User: The target is a bacterial type II toxin-antitoxin system PemK/MazF family toxin: MTSRSPSPPAPAPSCLPTSRRKPGPAPWVSTKARPGEVWFADLGLAAKNRPVLVLAVPNENDARSLVVVAPLTSQIRNLRGEVALGPLPWLPKLSAVNVQGLASFDPSYLARKMGQLDSRRLAAVKDALRDLLDL

The starting nanobody, numbered sequentially along its chain, is: QVQLQESGGGLVQAGGSLRLSCAASGRTSGILRMGWFRQAPGTEREFVAAISWSVGSTYYADSVKGRFTISIDKAKNTVYLQMNSLKPEDTAVYYCAALVPINRFSPTEYWGQGTQVTVSS

Predicted starting complex, target first:
């Protein structure tokens, strides 16, 4: 989707890193996110910050380095694809995972780890995903 | 289209302190993170510290934890690096960097020109 010029306006090459699509490893990005974790995501543009459940992370050498996520919503409407989480000590509002909101973006948009789902809750989300995707 | 200007570098005795500043200008809305990197002669550039613009989470390289503190002043679009207990191995050019989204898939990096920090024994 992104059409990008070959390099940003970069200073002289001897003192600065080569212009790159991906930032430096650990500290710029939340590259340590793991499936099953819930992170506050900061999308930066007009989009609101919101919690997301991490479903997949890229392998270290993947050419495409996107995380796959499903957002949390506190506006629980008991719709197909919503998985209510119930109370969790690290989650300030009662929330559901909305698997219909499945999306991907650069791992650097993950701003702060909030917590991790137990295996039962994660299995329920995976079941909802299988149902949504007819798998 | 984000410009970054570092200041505050200089010569300091080991054990001393310096505070670096980096002012961001241009299209600064939507910055995800700002941070500091450094490069000594004959080495690769290394991460020093970063701060998430919106949530304020901080990240540090192990070599500077407990000695360096990163902070922001959102009103001035400025990030600071307070460097205490400086050692000769902290001698480097320090670069400010900003991570800014292009779209929902990718961010891009903007870099300052660098400011020299020299720690003498």
């Amino acid at each position: 989707m992104t059409s990008r010029s070959p390099s940003p306006p970069a200073p002289a090459p001897s003192c600065l890193p080569t212009s790159r699509r991906k930032p430096g490893p650990a500290p710029w990005v939340s590259t340590k996110a793991r499936p099953g974790e819930v992170w506050f995501a900061d999308l930066g543009l007009a989009a609101k910050n919101r919690p997301v459940l991490v479903l997949a992370v890229p392998n270290e050498n993947d050419a495409r380095s996107l995380v796959v996520v499903a957002p949390l919503t506190s506006q629980i409407r008991n719709l197909r694809g919503e998985v209510a989480l119930g109370p969790l000590p690290w989650l300030p509002k009662l929330s559901a995972v909305n698997v219909q909101g499945l999306a991907s973006f650069d791992p650097s948009y993950l701003a702060r780890k909030m917590g991790q789902l137990d295996s039962r809750r994660l299995a329920a989300v995976k079941d909802a995903l299988r149902d949504l995707l007819d798998l | 289209q984000v410009q970054l200007q570092e200041s505050g570098g200089g010569l300091v005795q080991a054990g001393g302190s310096l505070r670096l500043s980096c002012a961001a200008s241009g299209r600064t809305s939507g910055i995800l993170r700002m941070g500091w990197f450094r490069q000594a002669p004959g080495t690769e550039r290394e991460f020093v510290a970063a701060i998430s613009w919106s949530v304020g989470s901080t990240y540090y390289a192990d070599s500077v934890k407990g000695r360096f503190t990163i902070s922001i002043d959102k009103a001035k679009n400025t990030v600071y690096l307070q460097m205490n207990s400086l050692k000769p191995e902290d001698t480097a050019v320090y670069y400010c960097a900003a991570l800014v989204p292009i779209n929902r898939f990718s961010p891009t990096e903007y870099w300052g020109q660098g400011t020299q920090v020299t720690v003498s024994s």

Advisor: All structures and binding effects described here come from a prediction model, not from laboratory measurements.

User: What does S52→Y do in the nanobody's CDR2, where serine only grazes target A111?

Advisor: Predicted binding is unchanged, so the starting design remains the reference. Tyrosine rests against A111, but the pose shifts, and binder R33 and F105 lose hydrogen bonds to the backbone of target L110 and D106, respectively. Gains and losses may cancel.

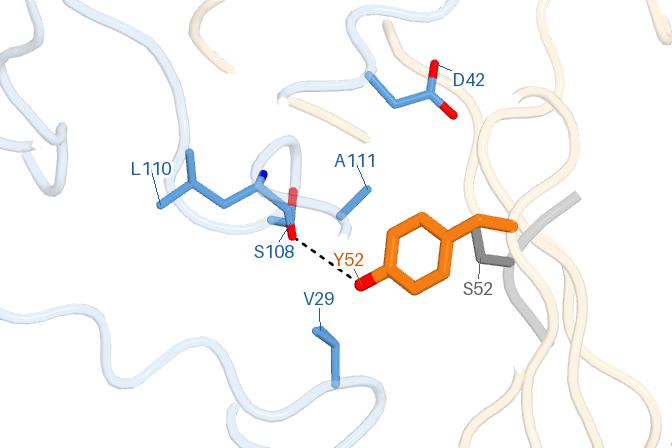
S52→Y near target S108, L110 and A111, with the old side chain gray, the new one orange and target residues blue. The close-ups each come from a single predicted structure, whose polar contacts are dashed; the description keeps to bonds found in a majority of the models.

User: What about L99→V + R104→K in CDR3? L99 lies against target W28, while R104 skims target residues including D106 and Y109.

Advisor: This mutant ranks worse and is dropped. The model cannot place it reliably. Shorter valine may cover W28 less well, but neither change is tested alone.

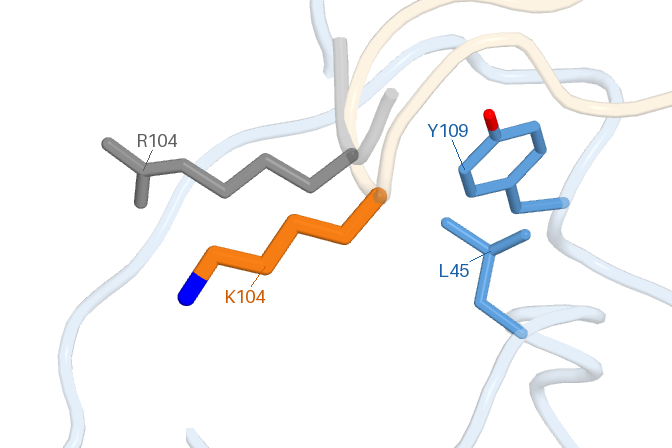
R104→K laid onto the reference pose, near target L45 and Y109.

User: And F105→L + P107→Y? In CDR3, binder F105 touches target L66 and bonds backbone to backbone with target D106, while P107 sits against target D106 and Y109.

Advisor: The pair is predicted to be harmless, but is not kept. In a shifted pose, leucine still meets L66, and tyrosine contacts D106 but not Y109. Binder R104 takes over the backbone bond, suggesting that this loop can compensate.

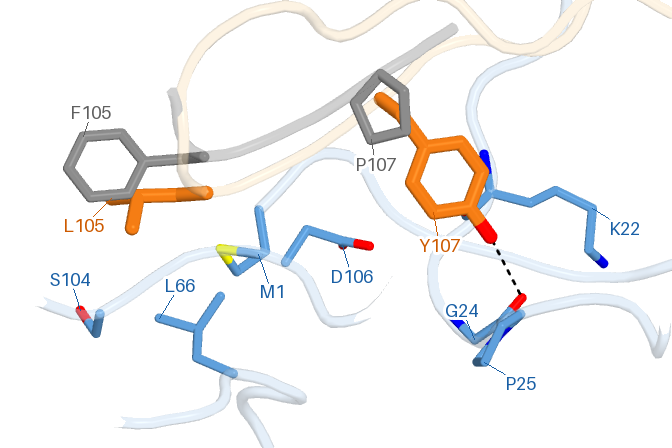
F105→L + P107→Y with target L66, S104 and D106.

User: How does L99→Y fare, replacing the leucine beside target W28 with a ring?

Advisor: It underperforms in silico, with no dependable pose, so leucine stays. Both mutants at this position do worse, which hints that leucine's shape suits W28 better than a smaller or larger side chain.

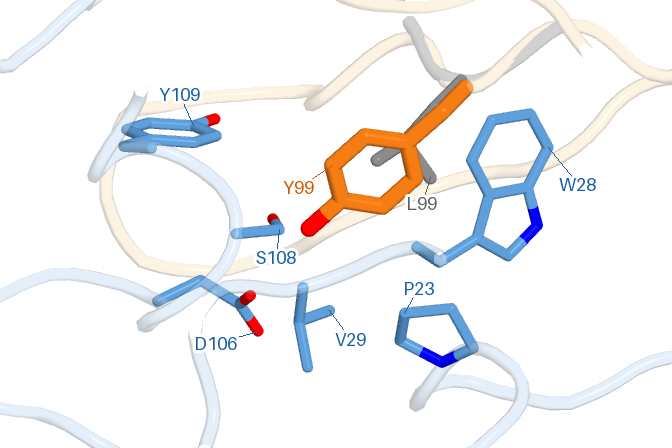
L99→Y overlaid on the reference pose, near target W28, S108 and Y109.

User: Take Y59→R + E109→R. In CDR2, Y59 hydrogen-bonds to the backbone of target A111, and in CDR3, E109 touches and hydrogen-bonds to target W28.

Advisor: Predicted binding is reduced, and the reference stands. No trustworthy complex emerges. Glutamate can accept a hydrogen bond from tryptophan's ring NH and arginine's side chain cannot, which may contribute.

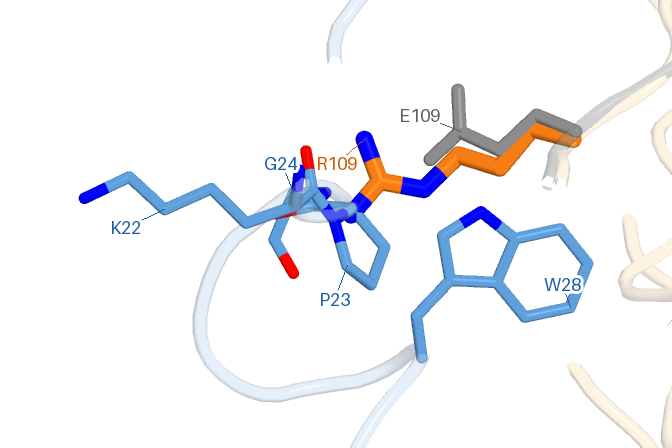
E109→R laid onto the reference pose, near target K22 and W28.

User: Does S57→T matter? This CDR2 serine lightly brushes target A111 and R112.

Advisor: The mutant ranks about the same and is not adopted. Although the pose shifts, threonine makes equally faint contact, so its extra methyl seems to add little.

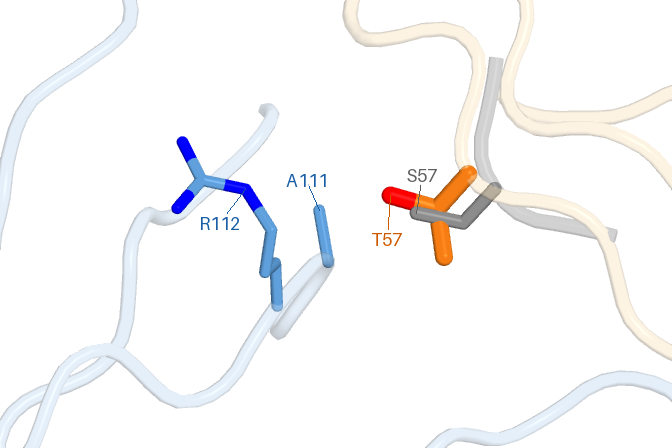
S57→T beside target A111 and R112.

User: What happens with P107→R + E109→K, where proline contacts target D106 and Y109 and glutamate engages target W28?

Advisor: By the model, it is less likely to bind, and it is discarded. Its placement is too uncertain to read contacts from. A positive residue again replaces the hydrogen-bond acceptor at W28, though losing proline's rigidity could also matter.

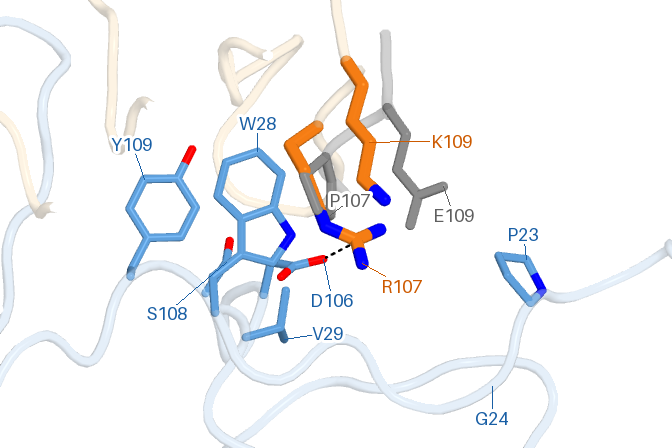
P107→R + E109→K with target W28, D106 and Y109.

User: And S54→R + F105→Y? S54 in CDR2 hydrogen-bonds to target D42, and binder F105 meets target L66 and the D106 backbone.

Advisor: This mutant ranks better and becomes the reference. R54 forms a salt bridge with D42, while Y105 leans on target S104 and retains the backbone bond. As the pose shifts, binder V55 and S57 engage target A111. Pairing opposite charges is a plausible reason, but the two changes cannot be separated.

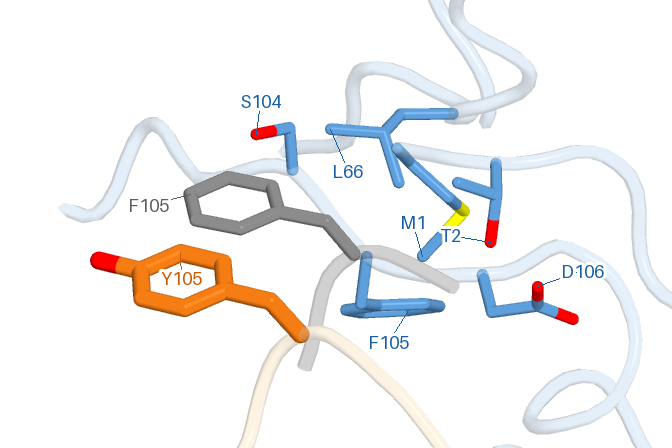
F105→Y near target L66, S104 and D106.

User: On this reference, what does S52→Y do? The serine still hardly reaches target A111.

Advisor: Here it is predicted to be helpful and is carried forward. The pose adjusts, the ring settles against target T31, L110 and A111, and the tyrosine hydrogen-bonds to the backbone of target S108 and L110 in place of binder R33. The same change was neutral earlier, so the preceding pair probably positions CDR2 where tyrosine can make these bonds.

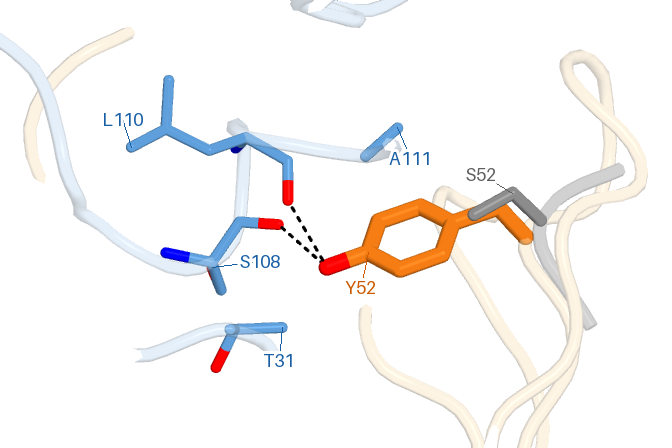
S52→Y with target T31, S108, L110 and A111.

User: What about Y59→N? This CDR2 tyrosine lies on target S30 and bonds to the backbone of target A111.

Advisor: Predicted binding is improved, and N59 joins the reference. Asparagine contacts target V29 instead, and framework R45 reaches target P25 in a shifted pose. A smaller residue may let the nanobody sit more comfortably along this target loop.

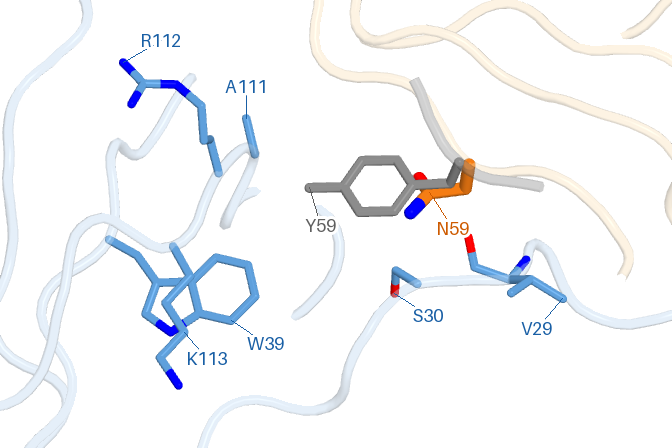
Y59→N near target V29, S30 and A111.

User: Consider Y52→I + A97→F. Y52 bonds to the backbone of target S108 and L110 and touches L110 and A111, while A97 in CDR3 abuts target W28.

Advisor: The mutant ranks far worse and is rejected. Isoleucine keeps only the A111 contact, and its side chain cannot hydrogen-bond. F97 still meets W28, but binder L32 loses target D42. Missing bonds, crowding near W28, or both could be responsible.

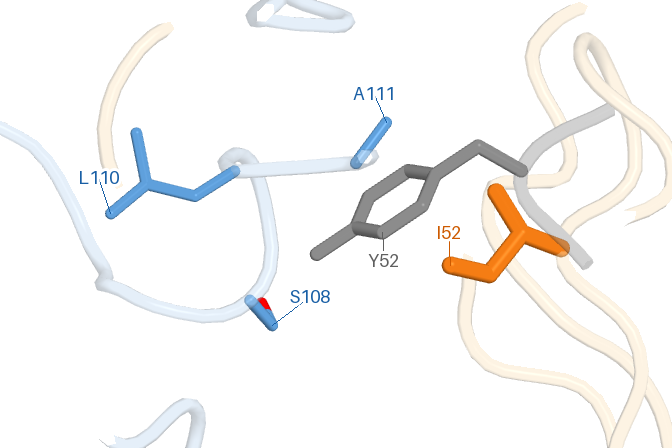
Y52→I with target S108, L110 and A111.

User: How about Y52→N + R54→S, changing that same tyrosine and the arginine paired with target D42?

Advisor: Predicted binding is sharply reduced, so neither is kept. N52 scarcely reaches target A111, and S54 hydrogen-bonds to target N49 instead of bridging to D42. Binder R33 regains its earlier backbone bonds, apparently without making up the loss. Polarity alone seems a poor substitute for reach and charge.

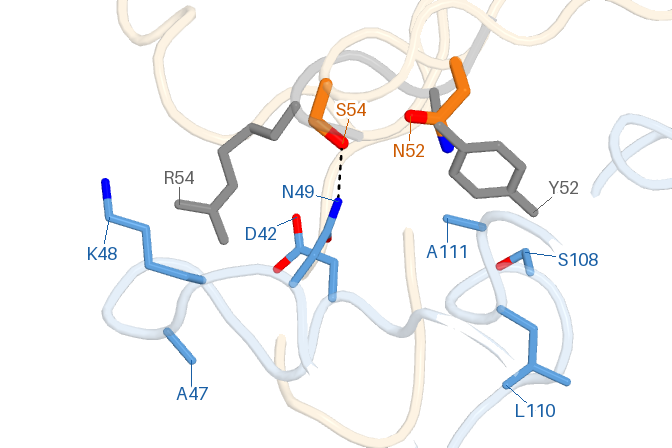
Y52→N + R54→S with target D42, N49, L110 and A111.

User: And M34→W + Y52→F? M34 in CDR1 grazes target W28, and Y52 bonds to the target backbone at S108 and L110.

Advisor: Together they are predicted to be harmful, and the reference holds. W34 remains marginal to W28. F52 nestles against target D42, Y109, L110 and A111 but lacks the backbone bonds. That points to tyrosine's hydroxyl, although the bulk of W34 may share the blame.

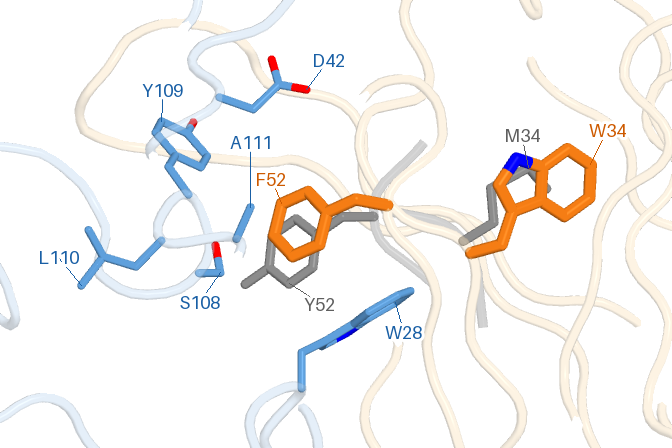
M34→W + Y52→F with target W28, D42, S108 and L110.

User: What does S29→Y do, at a CDR1 position with no stable target contact?

Advisor: It underperforms by a wide margin in silico, and serine stays. Tyrosine reaches target L45, but binder S106 loses its hydrogen bond to target Y109, and binder R33 switches its backbone partner from target V29 to W28. The added contact may disturb better ones, though these differences do not clearly explain so large a drop.

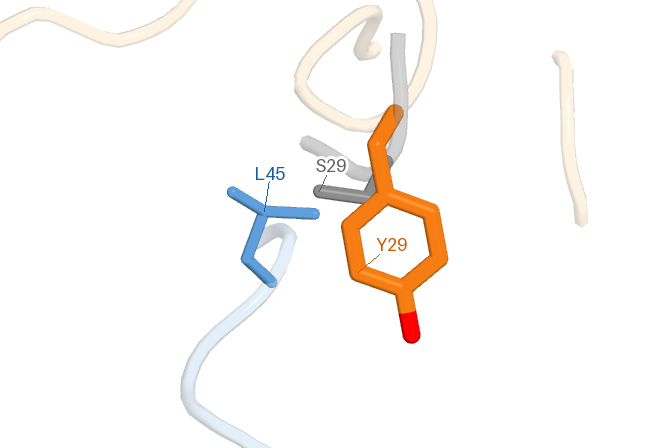
S29→Y beside target L45.

User: What of L32→I + I102→V? L32 in CDR1 rests on target D42 and Y109, and I102 in CDR3 just brushes Y109.

Advisor: This mutant outperforms the reference in silico and replaces it. Both positions keep their contacts. Elsewhere, binder R33 and N59 gain hydrogen bonds to target S30 and T31, respectively, and binder P101 meets target L43. The benefit may come indirectly from how the loops sit, and neither change can claim it alone.

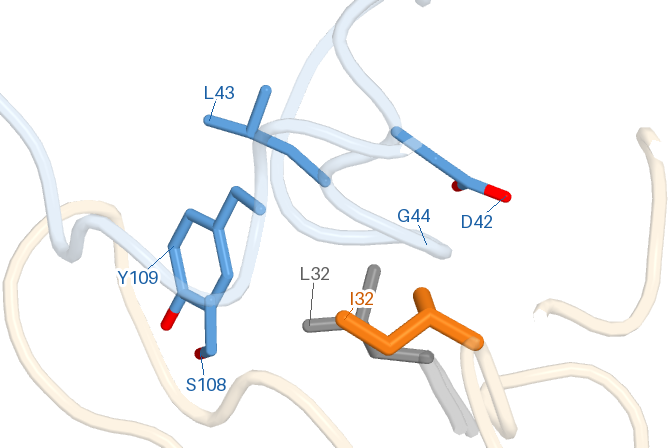
L32→I near target D42, L43 and Y109.

User: And P101→W + P107→S in CDR3? P101 lies against target L43, G44 and Y109, and P107 against target D106 and Y109.

Advisor: The model makes this mutant much less likely to bind, so both prolines stay. Tryptophan spreads over target G44 to A46 and bonds to the L43 backbone, while serine hydrogen-bonds to D106. However, binder I32 loses target D42, and binder R33 loses target S30. The prolines may maintain a loop shape worth more than the new contacts.

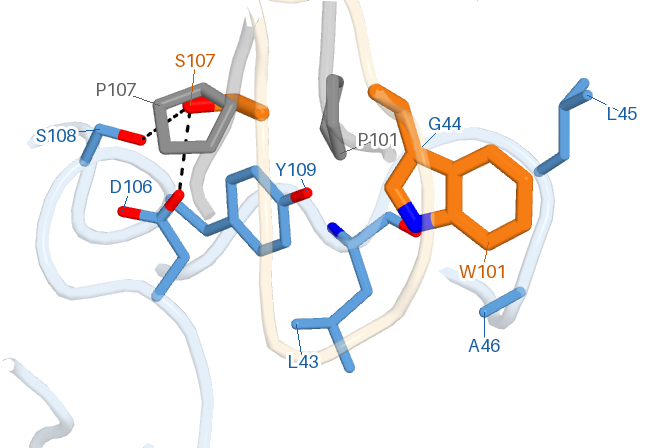
P101→W + P107→S near target L43, L45, D106 and Y109, with the old binder laid onto the new pose.

User: Which design comes out best overall?

Advisor: The one carrying L32→I + S52→Y + S54→R + Y59→N + I102→V + F105→Y ranks far better than the start, with a confidently predicted interface. Its sequence is: QVQLQESGGGLVQAGGSLRLSCAASGRTSGIIRMGWFRQAPGTEREFVAAIYWRVGSTNYADSVKGRFTISIDKAKNTVYLQMNSLKPEDTAVYYCAALVPVNRYSPTEYWGQGTQVTVSS

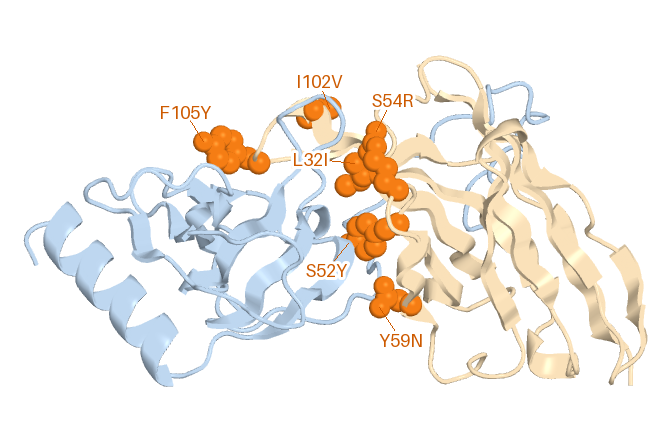
The final complex, with the target pale blue, the binder pale orange and side chains that differ from the start as orange spheres.

User: What does this target want from a binder?

Advisor: The predictions favor surrounding target W28 with binder R33, F37, F47, A50, A97 and L99, plus a hydrogen-bond acceptor at E109. In CDR2, they favor Y52, whose ring and hydroxyl suit the target's S108 to A111 stretch, alongside positive R54 facing target D42 and compact, polar N59 beside target V29 to T31. Nonpolar I32, P101 and P107 of the binder rest on target Y109, while the CDR3 backbone hydrogen-bonds to target D106 and Y109.

They disfavor tyrosine at binder positions 29 and 99. Judging only from paired changes, they also disfavor positive charge at binder position 109, replacing Y52, and removing the prolines at 101 and 107 together. Extra contact is best avoided when it costs the existing fit.